Client: An arginine on my target meets the binder through its backbone, its hydrocarbon stem and its charged tip. The target is the short form salivary protein D7R5 of Anopheles gambiae, and the binder is a 63-residue minibinder.

Target: VSDCVRHVSESARNTVCDVRQYRVTKGVEADRYVQCFMTALGFADESGSIQRSNVLTALDAVETHDGVYTDAVDVCLSKAKKLPGTERSGSFFSCMLRTESAQNFRDAVELQELRVASKWPEGERFDRSKVQLMMRELNSQLRC

Starting design: PSREEVEAFERWVRRMLRMFSLRFKFAIEDGDDEELEETLEDFEAFLIRARQMLEQMRREAQQ

Structure prediction before any mutation:
């Protein structure tokens, strides 16, 4: 994930911070960053296909109610599928933030980033405050 | 119809209604008339299918 900033020019570095703050961000550089970011989390493959089961697994780790996010995921998958592969990750990411499952999605993204970076202890239960504290450190290292 | 069939039907209807709610929301917010029309067409097809399933369940209950 940290290497994904290579897809964004120095003059557009605020794009990285906007995405990491979950601000809807348009443009080729944003799409490249989000595609790299989503691929590193295992939520997309290199062709831009969104990995439904991996996204749902990550949401299961943070979700405390009956899986309403599944409907949001499926709507956002359908919407992204209409776009070229290079735009699908950005579309899916932004779409989830427009649903009632947005907070669950943000939590899942952050926990998954910590897990793929080996910064989250195995077996430890999701804790939003702890995740947010650790994410503040990672964002600081990216000058966000 | 069995309890399992009724519960499966209810879950399916609830899922579809939530999905259509999002599709309508996005089409309206985005001003996307083509998507809105497609959503309306899909919603009509969903209602037709739901009615067919309910009629089948009623017929099975009468047997």
């Amino acid at each position: 994930v940290s290497d994904c900033v290579r897809h964004v020019s120095e003059s557009a570095r605020n794009t990285v911070c906007d995405v990491r703050q979950y601000r809807v961000t348009k443009g080729v550089e944003a799409d490249r960053y989000v595609q790299c970011f989503m691929t590193a989390l295992g939520f997309a493959d290199e062709s831009g296909s969104i990995q439904r089961s991996n996204v749902l697994t990550a949401l299961d780790a943070v979700e405390t109610h009956d899986g309403v996010y599944t409907d949001a995921v499926d709507v956002c998958l359908s919407k992204a599928k209409k776009l070229p592969g290079t735009e699908r990750s950005g579309s899916f990411f932004s779409c989830m933030l427009r649903t009632e499952s947005a907070q669950n999605f943000r939590d899942a993204v952050e926990l998954q980033e910590l897990r793929v970076a080996s910064k989250w202890p195995e077996g430890e239960r999701f804790d939003r405050s702890k995740v947010q504290l650790m994410m503040r450190e990672l964002n600081s290292q990216l000058r966000c | 119809p069995s309890r399992e069939e009724v519960e499966a039907f209810e879950r399916w209807v609830r899922r579809m209604l939530r999905m259509f709610s999002l599709r309508f929301k996005f089409a309206i917010e985005d001003g996307d008339d083509e998507e809105l029309e497609e959503t309306l067409e899909d919603f009509e097809a969903f209602l037709i299918r739901a009615r067919q399933m309910l009629e089948q369940m009623r017929r099975e209950a009468q047997q």

Consultant: That is target R98. The site also has an acidic end at D71, a largely nonpolar patch of A72, V75 and T99, and the basic K79 and K82. The binder's first helix covers most of this, and its second reaches K82. Every structure here, and every gain, loss or neutral effect, is computed rather than measured.

Client: Binder M19 rests against target D71 and V75. Does M19K weaken or strengthen the grip?

Consultant: It strengthens the predicted grip greatly, and this mutant becomes the working design. Lysine touches the same residues, so the contacts alone don't explain the gain. Its long stem probably covers V75 as methionine does, while its polar tip better suits the acidic surroundings.

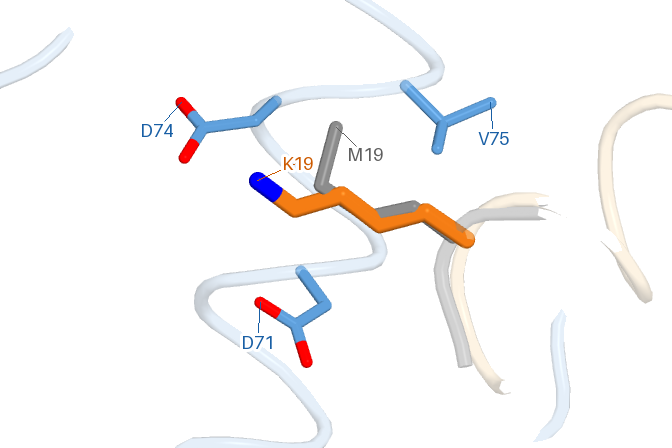
Binder M19K beside target D71, D74 and V75, with the old side chain gray, the new one orange and the target's residues blue. Only one of the repeated predictions is pictured each time, with dashes for its possible hydrogen bonds; some don't hold up in repeat predictions, and the text doesn't count them.

Client: Binder K25 hydrogen-bonds to the backbone of target R98, while binder R49 has no steady contact. How would you describe the impact of K25R with R49E?

Consultant: Negligible, by the prediction, so neither is kept. Arginine preserves the backbone bond, which suggests either long basic side chain can supply it. Elsewhere, binder R15 gains a salt bridge to target D74 and binder F26 reaches target T99, without evident benefit.

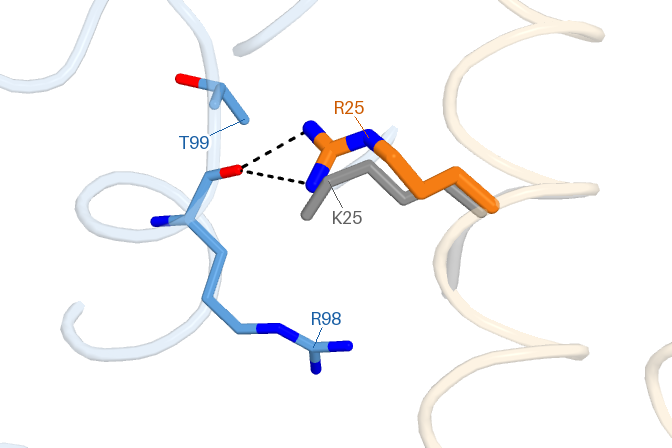
Binder K25R beside target R98 and T99.

Client: Would a mutant with K19Q and K25R bind less well than the working design? Those lysines meet target D71 and V75, and the R98 backbone, respectively.

Consultant: No, it is expected to bind about as well, and the working design stands. Glutamine stays against D71 and V75 and hydrogen-bonds to D71, while arginine keeps the backbone bond. Position 19 may therefore manage without a positive charge.

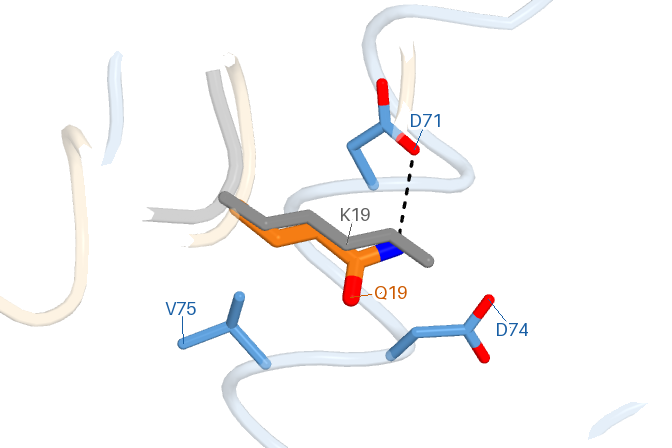
Binder K19Q with target D71, D74 and V75.

Client: K19D puts an acid in place of the lysine lying on target D71 and V75. Is the grip weaker or stronger?

Consultant: Far weaker in the prediction, so lysine stays. No reliable bound arrangement emerges, leaving no new contacts to describe. A short, negative side chain is plausibly repelled by target D71 and D74, and offers V75 little hydrocarbon.

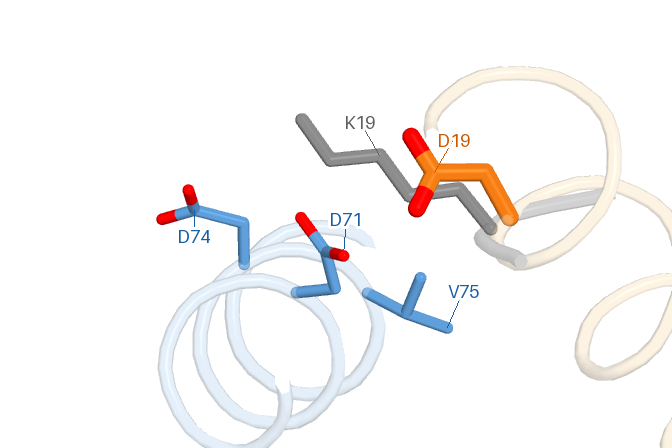
Binder K19D with target D71, D74 and V75.

Client: What is the impact of E10P, K25R and L54A together? Of the original residues, only K25 steadily touches the target, at the R98 backbone.

Consultant: Most likely negligible for predicted binding, and none is carried forward. The backbone bond persists, and binder R15 again pairs with target D74. Proline usually disturbs a helix, but no net cost shows in this combination.

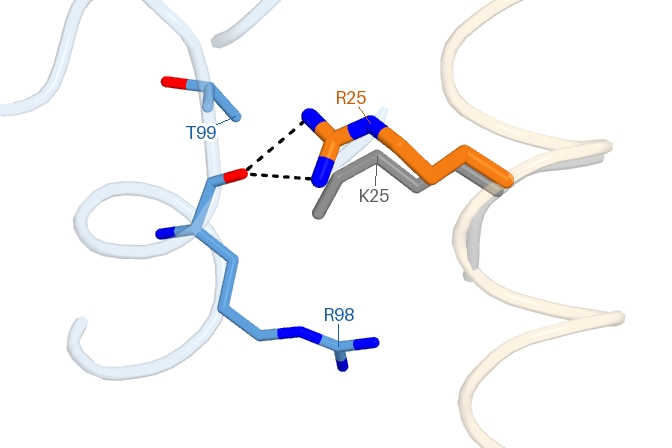
Binder K25R near target R98 and T99.

Client: Would K19N, again replacing the lysine against target D71 and V75, bind less well than the working design?

Consultant: Yes, far less well as modelled, and it is dropped. Asparagine touches V75 but not D71, and binder R15 also stops nestling against D71. Glutamine carries the same amide on a chain one carbon longer, so reach seems to matter here.

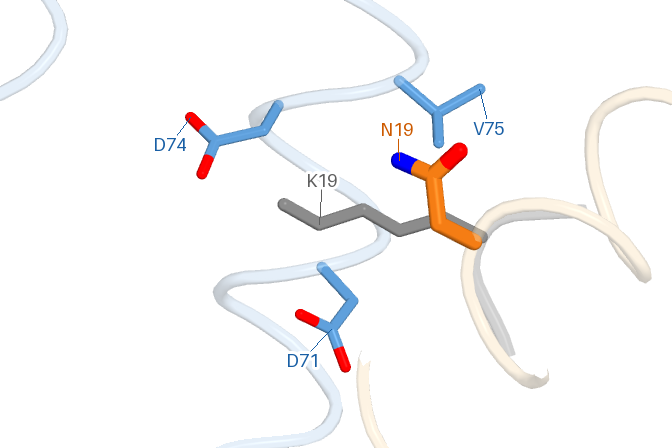
Binder K19N near target D71, D74 and V75.

Client: Binder L22 sits among target A72, V75 and T99. Does L22Q loosen or tighten the grip?

Consultant: It loosens the computed grip sharply, so leucine remains. The mutant cannot be placed on the target with confidence. A likely reason is that an amide gives up favorable bonds with water on entering this largely nonpolar patch and gets little in return.

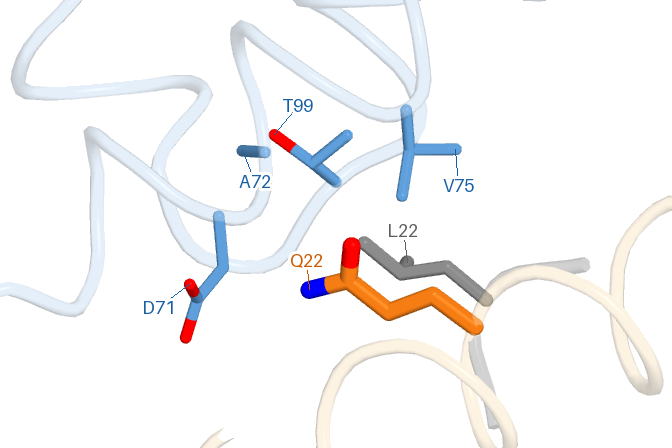
Binder L22Q with target D71, A72, V75 and T99.

Client: How would you describe the effect of K25R, L40E and Q52R? K25 bonds to the target's R98 backbone, whereas L40 and Q52, on the binder's second helix, make no lasting contact.

Consultant: Positive, according to the prediction, and all three enter the working design. R25 keeps the backbone bond and adds a salt bridge to target E100, while E40 and R52 have no steady target partner. The bridge may help, but earlier mutants containing K25R are neutral, and no single mutation can take the credit.

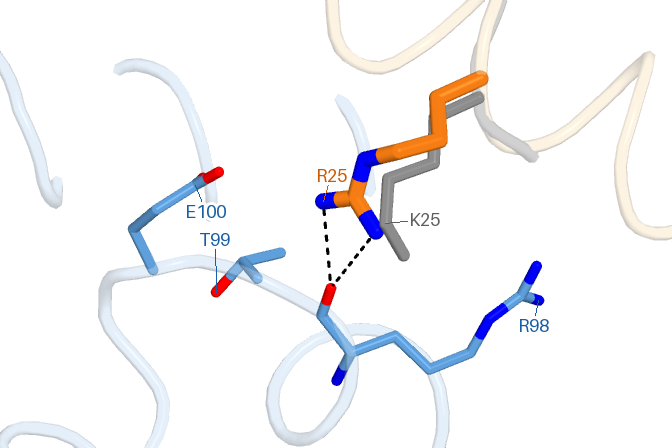
Binder K25R beside target R98, T99 and E100.

Client: Binder K19 now bridges to target D74 besides touching D71 and V75, and R25 holds target R98 and E100. Would K19Q with R25K bind less well?

Consultant: No, about as well by the estimate, so the working design is unchanged. Glutamine trades the D74 bridge for a hydrogen bond to D71, and binder R15 picks up D74. K25 keeps the backbone bond but loses E100 and lies near R98's like charge. Either these shifts offset one another or the lost bridges matter little.

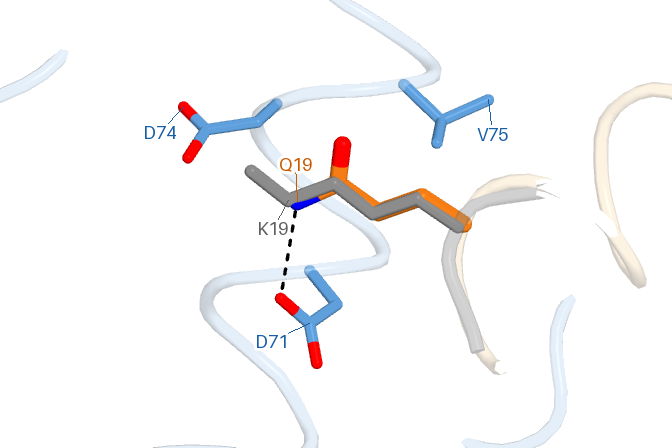
Binder K19Q beside target D71, D74 and V75.

Client: E60, near the binder's end, has no regular partner on the target. Does E60Q weaken or strengthen the grip?

Consultant: Neither, the predicted grip is essentially unchanged, and E60 stays. Glutamine makes no steady contact either, which probably explains why removing the charge matters so little.

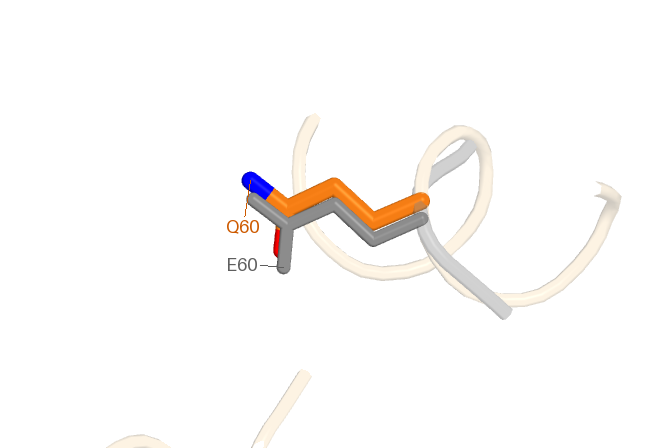
Binder E60Q, with no target residue close enough to be drawn.

Client: What impact does L22H have, replacing the leucine on target A72, V75 and T99?

Consultant: A strongly negative one on computed binding, so it is set aside. As with glutamine, there is no trustworthy bound structure. Histidine's flat, polar ring presumably fits poorly where a branched hydrocarbon sits comfortably.

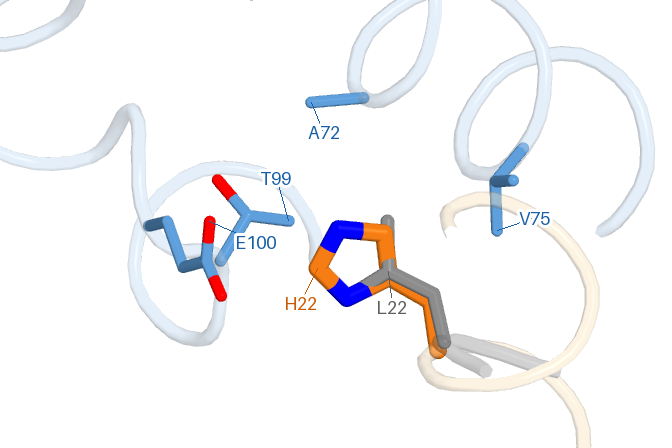
Binder L22H with target A72, V75, T99 and E100.

Client: Binder R18 leans on target V68 and D71 and forms a salt bridge with D71. Would R18M bind less well than the working design?

Consultant: Yes, much less well in the model, and arginine is retained. Methionine still touches D71 but loses both the bridge and V68. Farther along, binder L22 parts from target T99 and binder R23 from target V75, so the helix may be seated differently.

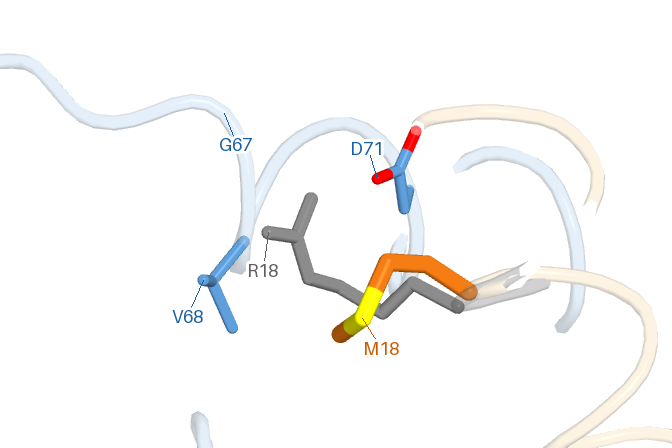
Binder R18M beside target G67, V68 and D71.

Client: Do E10M, L22F and T39A together weaken or strengthen the grip? Only L22 has steady contacts, with target A72, V75 and T99.

Consultant: They weaken the predicted grip greatly, and none is kept. Phenylalanine touches the same patch plus target E100, while binder R23 loses target V75 and approaches the like-charged target K82. M10 and A39 make no steady contact. The ring may be too bulky, though the other mutations could share the blame.

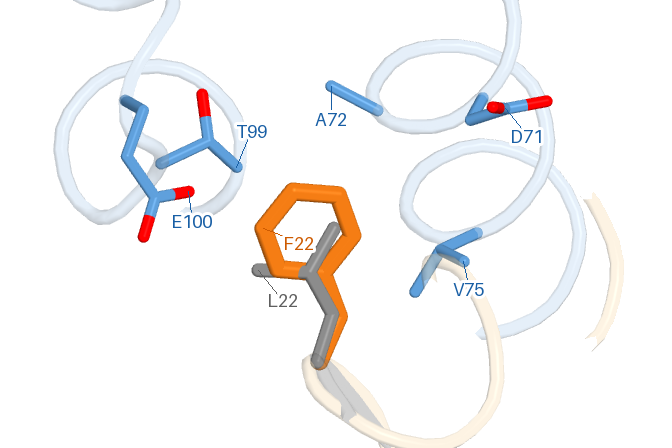
Binder L22F with target D71, A72, V75, T99 and E100.

Client: Binder R15 and R18 both form salt bridges with target D71, and R18 also touches target V68. How would you describe the impact of R15H with R18A?

Consultant: Negligible, as computed, so both arginines stay. Histidine hydrogen-bonds to D71 and both new residues rest against it, though the bridges are gone. A lost bridge alone therefore seems unlikely to explain R18M. Perhaps small alanine fits where methionine cannot, or histidine compensates.

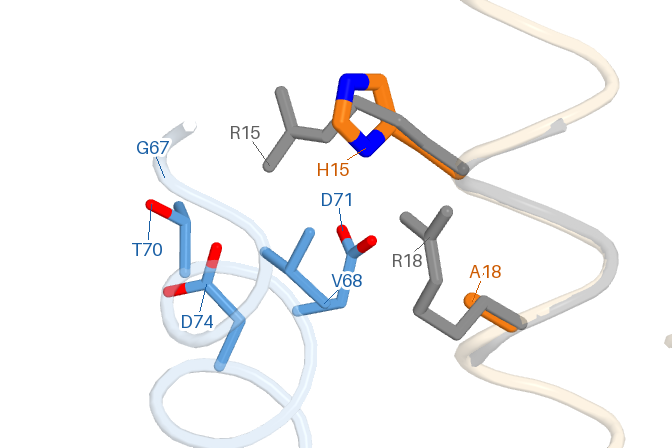
Binder R15H and R18A with target G67, V68, T70, D71 and D74.

Client: Would R15S with F26L bind less well? R15 lies against target D71 and pairs with its charge, and F26 covers target V75, C95 and R98.

Consultant: No, it is predicted to bind better, and both join the working design. Serine hydrogen-bonds to D71, and leucine touches only R98. These reduced contacts don't explain the gain. Smaller side chains might let the helix settle more comfortably, but neither mutation is seen alone.

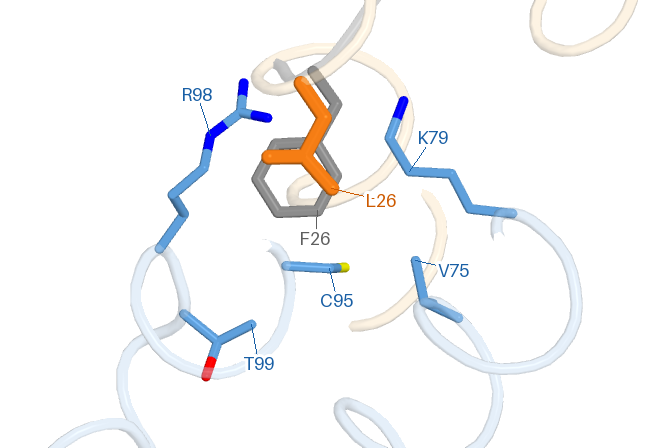
Binder F26L with target V75, K79, C95, R98 and T99.

Client: In this design, binder K19 lies on target D71 and V75 and has a salt bridge to D71. Does K19Q alone weaken or strengthen the grip?

Consultant: Neither, the modelled grip is much the same, and lysine stays. Glutamine keeps the packing and replaces the bridge with a hydrogen bond. A long side chain with a polar tip appears to be the common requirement, since methionine lacks the tip and asparagine and aspartate lack the length.

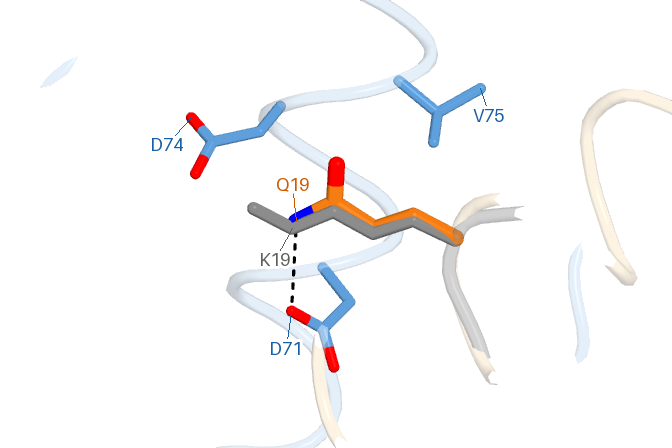
Binder K19Q near target D71, D74 and V75.

Client: M53, on the binder's second helix, has no stable target contact. What is the impact of M53Q?

Consultant: Most likely negligible, going by the prediction, so it is not adopted. Glutamine also finds no steady partner. Binder R18 stops resting against target D71, with no apparent cost.

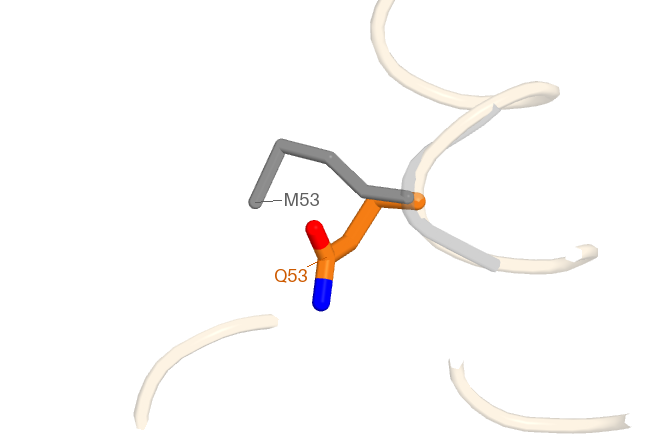
Binder M53Q, with no target residue near enough to be shown.

Client: Which design comes out best overall?

Consultant: The one carrying R15S, M19K, K25R, F26L, L40E and Q52R. It is predicted to bind far better than the starting design, and its interface is modelled with confidence.

Final design: PSREEVEAFERWVRSMLRKFSLRFRLAIEDGDDEELEETEEDFEAFLIRARRMLEQMRREAQQ

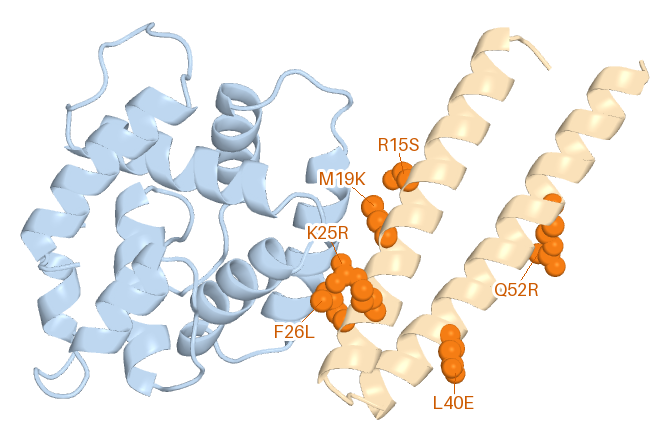
The whole final complex, with the target pale blue, the binder pale orange and the side chains that differ from the start as orange spheres.

Client: What does this target want from a binder?

Consultant: The predictions favor a helix with a nonpolar center between polar ends. At the center, they favor leucine at binder position 22, against target A72, V75 and T99. Position 19 does best with a long, polar-tipped lysine or glutamine spanning target V75 and D71. Binder S15 and R18 also engage D71, although histidine and alanine together can stand in for the original arginines.

At the basic end, arginine or lysine at binder position 25 bonds to the target's R98 backbone, and leucine at 26 is favored in company with S15. Binder E29 and D30 pair with target R98, D30 also with target K79, and binder E35 and E38 with target K82. No mutant changes those acids, so their value is inferred from contacts alone.

The predictions disfavor short aspartate or asparagine at 19, methionine at 18 or 19, and polar glutamine or histidine at 22, where a bulky aromatic ring is probably best avoided too.